# Editing a minibinder against a DUF3303 protein

The target is a DUF3303 domain-containing protein from Actinomycetes.

Target sequence: MPLFMVIEHYVHGARVVYERFAAQGRMLPDGVSFIDSWIVDEPEPRTCYQLMRAPDREALDLWISRWSDVMDVECFPVIDSATAQSRRSPASAGDA

Starting binder: QFFDEEFLSPAAKEFLEAAREVIKKRGMTAKEYVEMFKANPDQFKGFVKADEAEAVLQILLEEQ

Modelled complex:
Amino acid sequence: MPLFMVIEHYVHGARVVYERFAAQGRMLPDGVSFIDSWIVDEPEPRTCYQLMRAPDREALDLWISRWSDVMDVECFPVIDSATAQSRRSPASAGDA
Amino acid sequence: QFFDEEFLSPAAKEFLEAAREVIKKRGMTAKEYVEMFKANPDQFKGFVKADEAEAVLQILLEEQ
């Protein structure tokens, strides 16, 4: 199942985000899951990098829509380094 | 076991304050909040470490 990096910008402050989280959790739709997250180390929490799994971008966009009023979100697909190295191998690459 | 709010990490302090606001705004008890939180682990995981989440929940129960 595909992985996506989600970058959350708390443009309206972290308090409104944390209050919604405390009230409703992540509000993950079916098939979308949270794996882990990291906050940029600053005096105030402003930017979060979040690893998520979803079947496709449309499923992830449903989740994003539940949060887009309180944060700005960037999103792109990712793969782990081992997968990236496997694709680069001359024996298995089969350049097209 | 008593947990001291002063020793919470910044993330755990933010969660505690947010949970206090939810409890107040919804007119619920701390016990009801803790039950909701524990009933939905997949929706609440990863916000704070598990031991820090337990500390926050115990503080909520003790203050009410």

Every structure and binding outcome here is computed, not measured.

## 1. Candidate E14D, R26K, F44A, Q64D

In the starting binder, our reference, helix 1 sets E14 against target Y18 and R26 against target A23. F44, in helix 2, covers target A22 and G25; Q64 has no steady partner. Do these edits undermine that fit?

Result: Yes, predicted binding falls sharply, and no reliable pose emerges. Removing the F44 ring may leave a gap, though four edits share the blame.

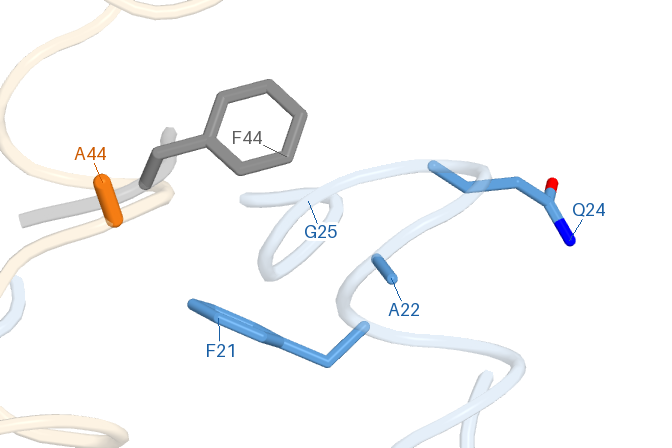
F44A beside target F21, A22 and G25, with the old side chain gray, the new one orange and target residues blue. Each close-up shows one of several predicted models, with close polar atoms joined by dashes; the discussion ignores those that don't recur across predictions.

## 2. Candidate A18I, V22I, K25N, F47Q

Along binder helix 1, A18 touches target E19, K25 forms a salt bridge with it, and V22 meets target A22 and A23. Loop residue F47 rests on target Y18 and F21. Should these edits be avoided?

Result: Yes, predicted binding drops steeply, without a dependable pose. Losing both a charge pair and aromatic packing is a plausible cause.

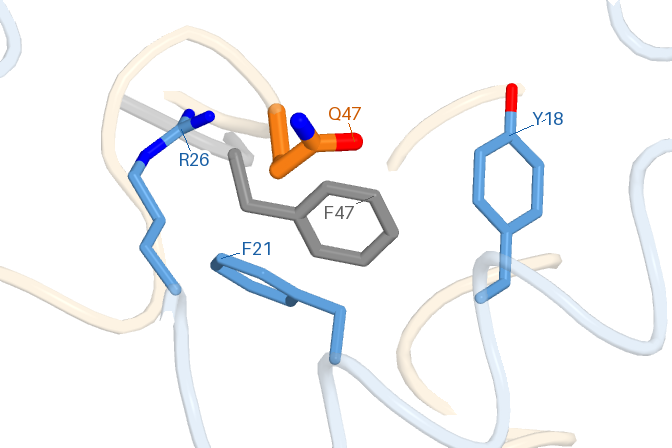
F47Q near target Y18 and F21, overlaid on the reference pose.

## 3. Candidate A18I, Q43L, F44N, K45Y

Besides A18 and F44, this alters binder Q43, in helix 2, which hydrogen-bonds to the target's R26–L28 backbone, and loop residue K45, which contacts target R26 and F34. Is the change neutral?

Result: No, it is predicted to be very detrimental, and placement is uncertain. Leucine lacks glutamine's hydrogen-bonding amide, while asparagine probably cannot match phenylalanine's packing.

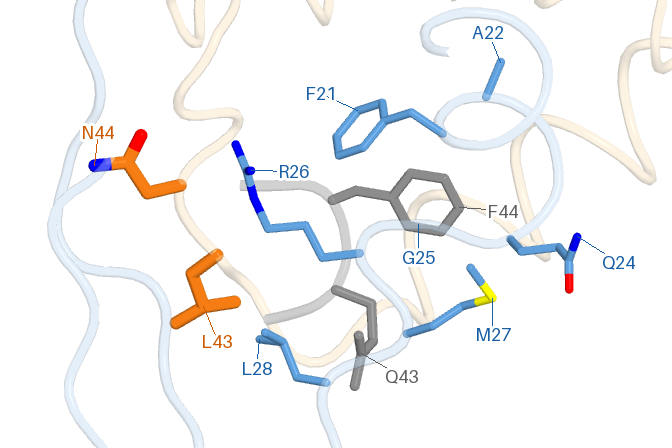
Q43L and F44N along target G25–L28, overlaid on the reference pose.

## 4. Candidate Q1N, A11I, R26L, F44M

Binder Q1 and A11 lack steady contacts. R26 hydrogen-bonds to the backbone of target A23, and F44 lies over target A22 and G25. Does this set weaken the reference?

Result: Yes, modelled binding is worse, with no convincing pose. Flexible methionine may be a poor substitute for a flat ring, and leucine cannot supply arginine's hydrogen bond.

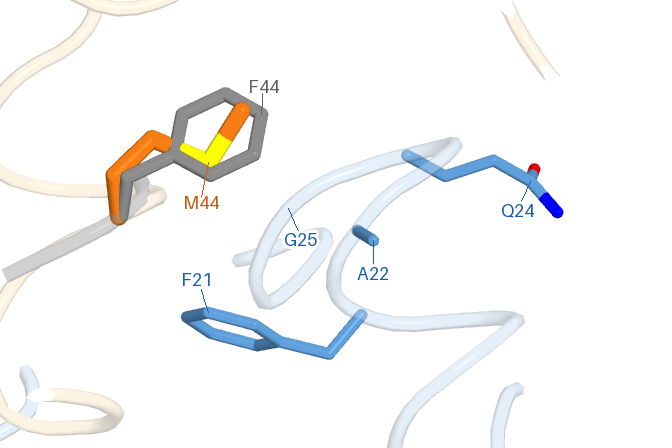
F44M beside target F21, A22 and G25.

## 5. Candidate A11I, P41E

Neither binder A11, in helix 1, nor P41, in helix 2, holds a steady contact. Is this a pair to avoid?

Result: No, it boosts predicted binding and becomes the reference. I11 reaches target Y18, suggesting useful nonpolar cover for that ring. E41 gains no partner, but could contribute through the binder's fold.

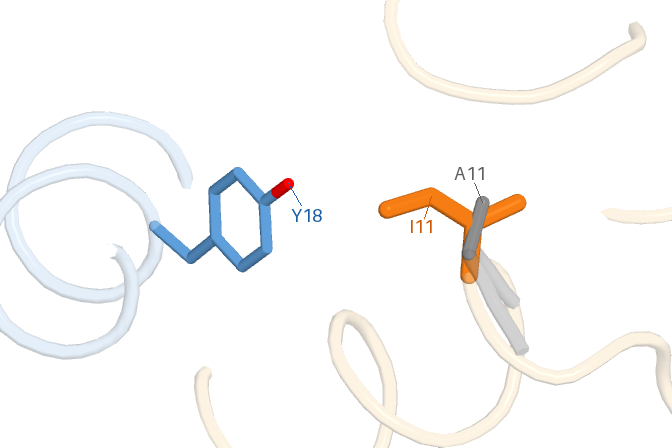
A11I beside target Y18.

## 6. Candidate F3Y, E14D, M36F, A50P

Binder E14 lies against target Y18, and M36, in helix 2, grazes target A22 and A23. F3 and A50 have no lasting contacts. Will binding be unaffected?

Result: No, the prediction improves, and all four edits carry forward. D14 keeps the contact with target Y18, F36 packs against target A23, and Y3 and P50 remain unengaged. The added packing may help, but its share is unknown.

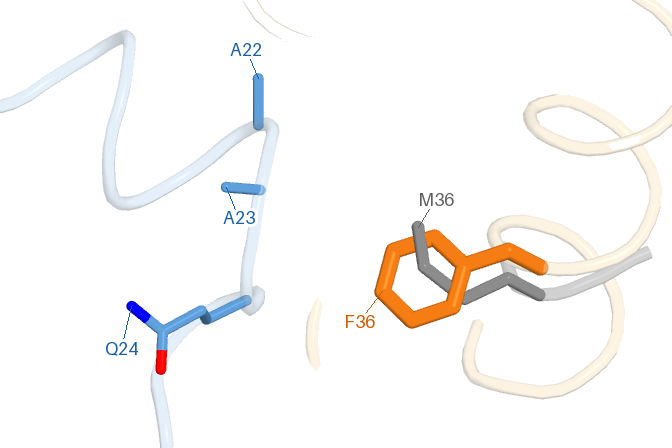
M36F beside target A22, A23 and Q24.

## 7. Candidate K25L, Q43E, F44Q, K45F

Binder K25 pairs with target E19, Q43 and K45 hydrogen-bond to the target's R26–L28 loop, and F44 now spans target F21, A22 and G25. Do these edits undercut the reference?

Result: Yes, severely in the prediction, which offers no trustworthy pose. Leucine cannot form the salt bridge, glutamate cannot donate hydrogen bonds as glutamine does, and the F44 ring is gone. Any of these could matter.

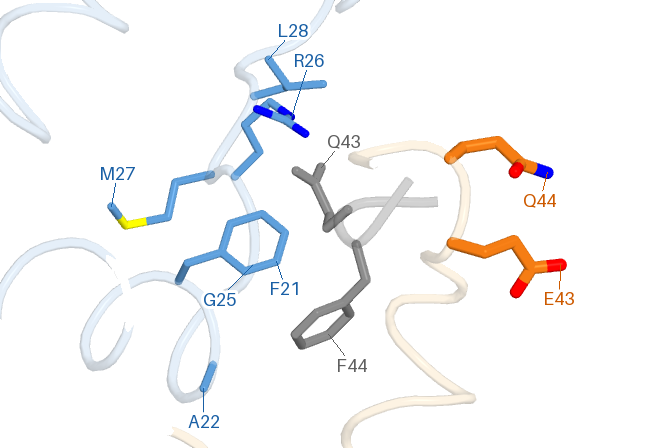
F44Q and Q43E near target F21 and G25–L28, overlaid on the reference pose.

## 8. Candidate F2L, E21N, F37Y, K45Q

Binder E21, in helix 1, sits close to the like charge of target E19. K45 bonds through its backbone to target R26; F2 and F37 lack steady partners. Should we steer clear of these edits?

Result: No, computed binding improves, giving a new reference. N21 hydrogen-bonds to target E19, plausibly turning repulsion into attraction. Q45 keeps the backbone bond, while L2 and Y37 add no contacts.

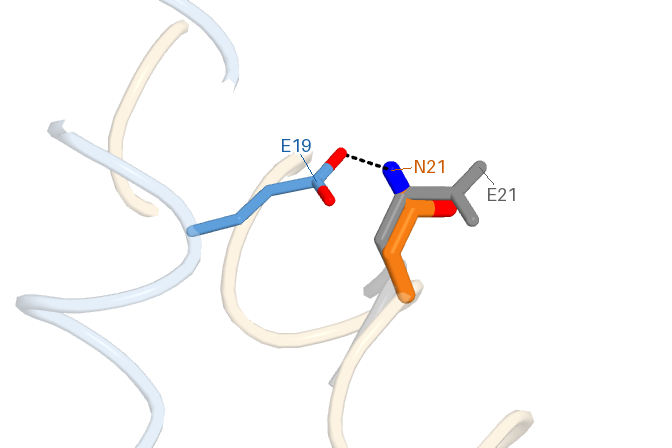
E21N beside target E19.

## 9. Candidate R26N, F36I, G46D

Binder R26 and F36 both engage target A23, while loop residue G46 brushes target R26, F34 and S37. Is this a neutral change?

Result: No, predicted binding is far worse, and the pose is unresolved. Aspartate may crowd a spot suited to glycine or strain the loop, though the other edits could also hurt.

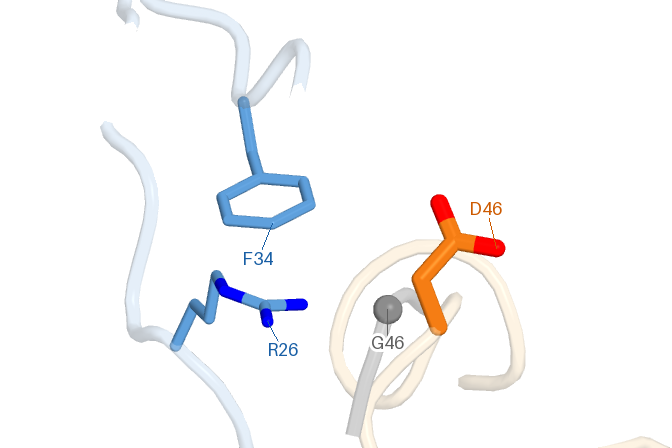
G46D near target R26 and F34.

## 10. Candidate D14E, N21E, F36M, Q45K

These edits restore four starting residues. At present, binder D14, N21, F36 and Q45 contact target Y18, E19, A23 and R26, respectively. Does reverting undermine the reference?

Result: Yes, predicted binding declines. E14 and K45 preserve their contacts, and M36 only skims the target. E21 trades a hydrogen bond for like-charge proximity to target E19, the likeliest explanation.

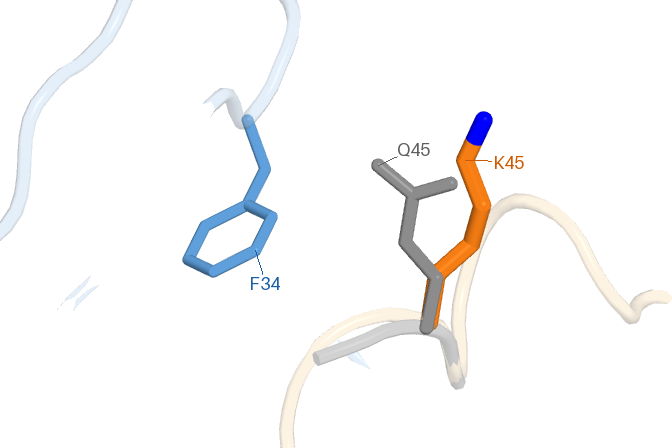
Q45K near target F34.

## 11. Candidate K25R, R26N, F36N, F47D

Binder K25 bridges to target E19, R26 and F36 meet target A23, and F47 covers target Y18 and F21. Are these edits best avoided?

Result: Yes, modelled binding drops heavily. R25 retains the salt bridge, but N26 and N36 disengage. D47 hydrogen-bonds to target S37 and touches target I39, leaving the aromatic pair. Binder I11 and Q43 also lose packing. One new hydrogen bond apparently cannot repay these losses.

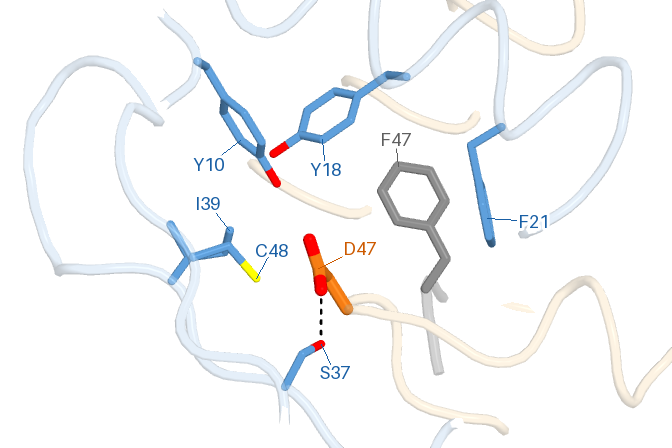
F47D among target Y18, F21, S37 and I39.

## 12. Candidate A19V, Y33W, F36M

Binder A19, in helix 1, grazes target A22. Y33, in helix 2, touches that alanine and hydrogen-bonds to its backbone, and F36 rests on target A23. Is the effect neutral?

Result: No, it is predicted to be beneficial, and this becomes the reference. W33 keeps the hydrogen bond, while V19 and M36 touch only lightly. Binder F15 gains target F21 and V22 gains target E19, although R26 loses its hold on target A23. Helix 1 may be seating better; evidently the design can improve without F36.

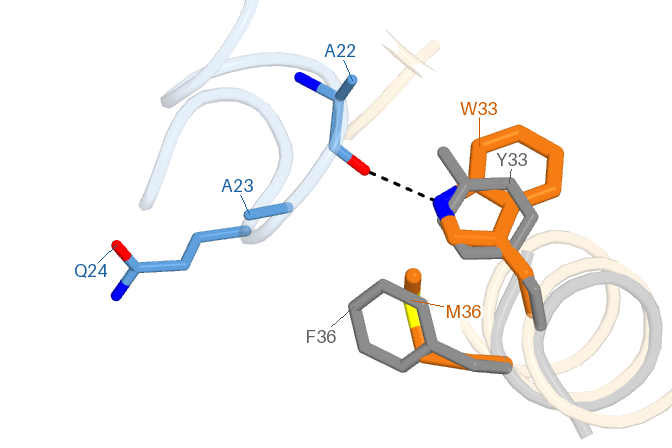
F36M and Y33W beside target A22, A23 and Q24.

## 13. Candidate A18G, Q43L, F44L, G46Y

Binder A18 nestles against target Y18 and E19. Q43, F44 and G46 follow the target from F21 through its loop toward F34. Do these edits damage the fit?

Result: Yes, predicted binding is much poorer, with no credible pose. Glycine may loosen helix 1, the leucines remove an amide and a ring, and tyrosine may crowd the loop.

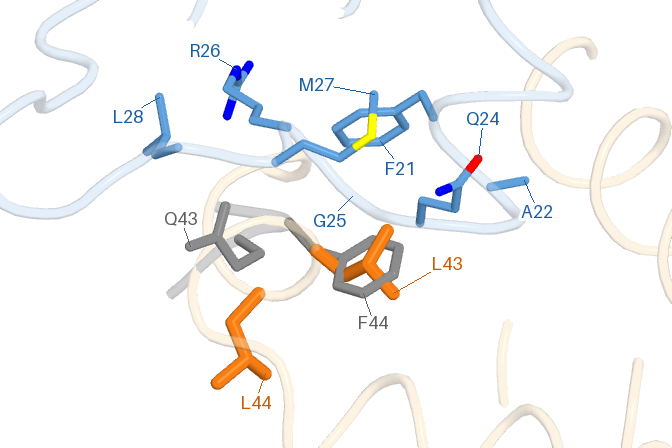
Q43L and F44L along target F21 and G25–L28, overlaid on the reference pose.

## 14. Candidate D14N, F15Y, Q45S, F47I

In helix 1, binder D14 touches target Y18, and F15 meets target F21 and A22. Q45 bonds to target R26; F47 covers target Y18 and F21. Should this set be avoided?

Result: Yes, computed binding falls a long way. All four replacements keep their partners, so their contacts explain little. Binder F44, however, shifts from target F21 and A22 toward Q24, hinting at disturbed aromatic packing.

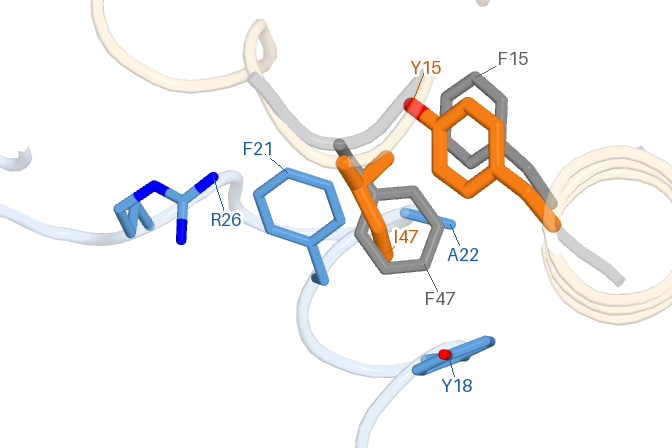
F47I and F15Y near target Y18, F21 and A22.

## 15. Candidate A18E, F44A

Binder A18 sits against target Y18 and E19, and F44 against target F21, A22 and G25. Is this pair neutral for binding?

Result: No, the predicted loss is large, and no firm pose appears. Glutamate would bring bulk and like charge toward target E19, while alanine surrenders the ring's packing. Either might suffice.

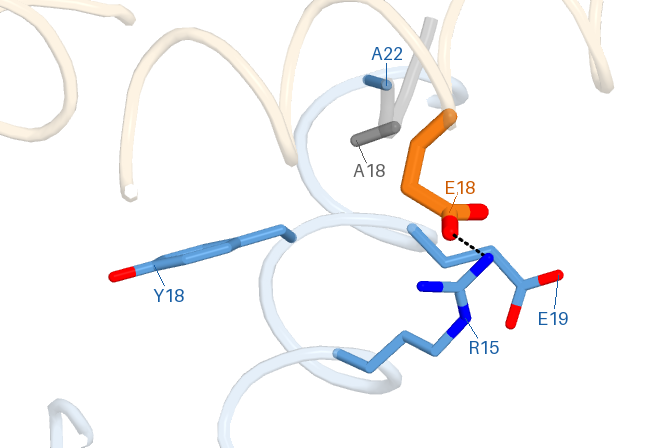
A18E beside target R15, Y18, E19 and A22.

## 16. Candidate D14L, R26E, Q43V, Q45R

Binder D14 contacts target Y18, and R26 skims target A23 and Q24. Q43 and Q45 hydrogen-bond to the target's R26–L28 loop. Do the edits undermine this arrangement?

Result: Yes, predicted binding is far weaker. L14 adds contact with target A14, but E26 has no steady partner, V43 merely rests on target G25, and R45 touches only lightly. The vanished loop hydrogen bonds probably outweigh the extra packing.

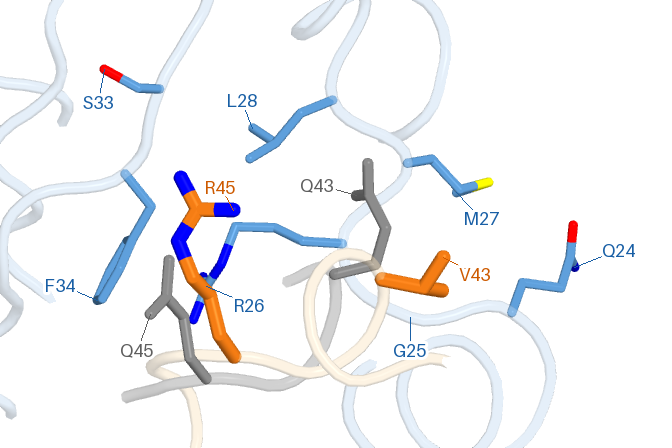
Q43V and Q45R near target G25–L28 and F34.

## 17. Candidate F15I, R26Y, D42Q, F44H

Binder F15 and F44 both meet target F21 and A22. R26 brushes target A23 and Q24, and D42, in helix 2, brushes target L28. Should we avoid these edits?

Result: Yes, modelled binding drops. I15 moves to target Y18, H44 keeps target F21 and G25 but loses A22, and Y26 and Q42 stay marginal. Despite gains elsewhere, binder I11's packing and K25's salt bridge disappear, suggesting that helix 1 sits less well.

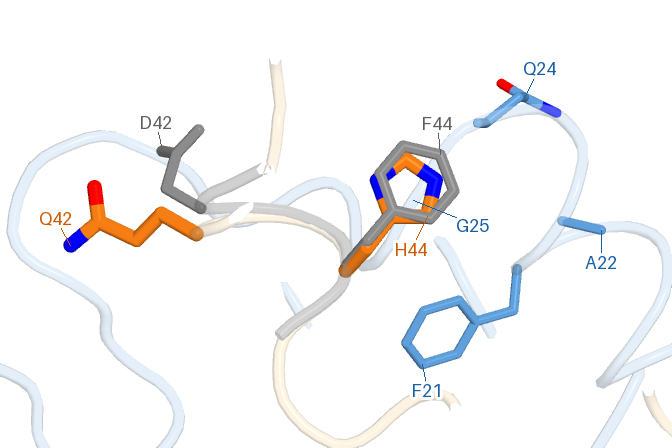
F44H and D42Q near target F21, A22 and G25.

## 18. Candidate N21I, V22R, W33T

Binder N21 hydrogen-bonds to target E19, V22 fits against target E19, A22 and A23, and W33 bonds to the backbone of target A22. Is this change neutral?

Result: No, it is strongly detrimental in the prediction, leaving the pose in doubt. Isoleucine cannot replace the amide's bond, arginine may be too large, and threonine is probably too short.

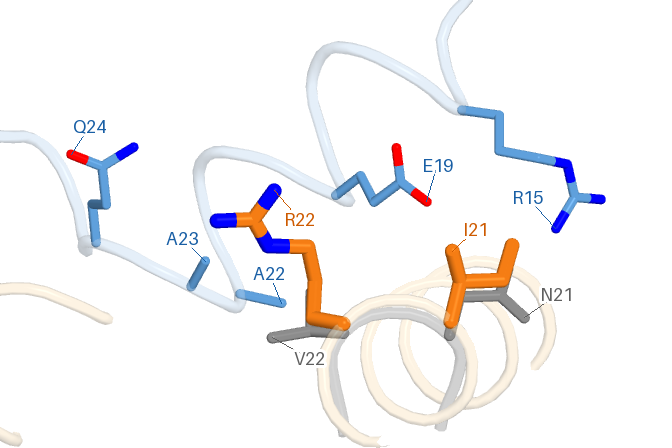
V22R and N21I near target E19, A22 and A23.

## What this target wants

Candidate 12 is the best overall, with a confidently modelled interface and predicted binding far better than the start's.

Final binder: QLYDEEFLSPIAKDFLEAVRNVIKKRGMTAKEWVEMYKANEDQFQGFVKPDEAEAVLQILLEEQ

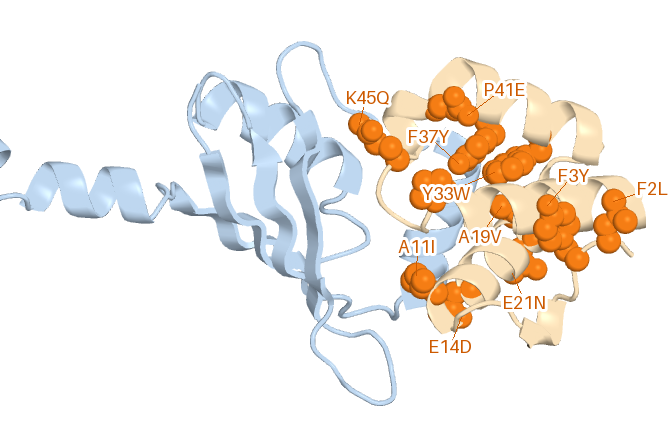
The final complex, with the target pale blue, the binder pale orange and side chains changed from the start as orange spheres.

The predictions favor nonpolar cover for the target helix around Y18, F21 and A22: binder I11, phenylalanines at 15, 44 and 47, and compact A18 and V22. Binder D14 also lies against target Y18. Target E19 is best met by a neutral hydrogen-bond donor at binder position 21 and a positive charge at 25.

The models also favor hydrogen bonds from binder W33 to target A22, and from Q43 to the target's R26–L28 backbone. Binder position 45 bonds through its own backbone, so its side chain seems less specific.

They disfavor acids facing target E19, replacing the three interface phenylalanines, nonpolar or acidic residues at binder position 43, and enlarging binder G46. Because every candidate combines edits, these single-position preferences remain inferences.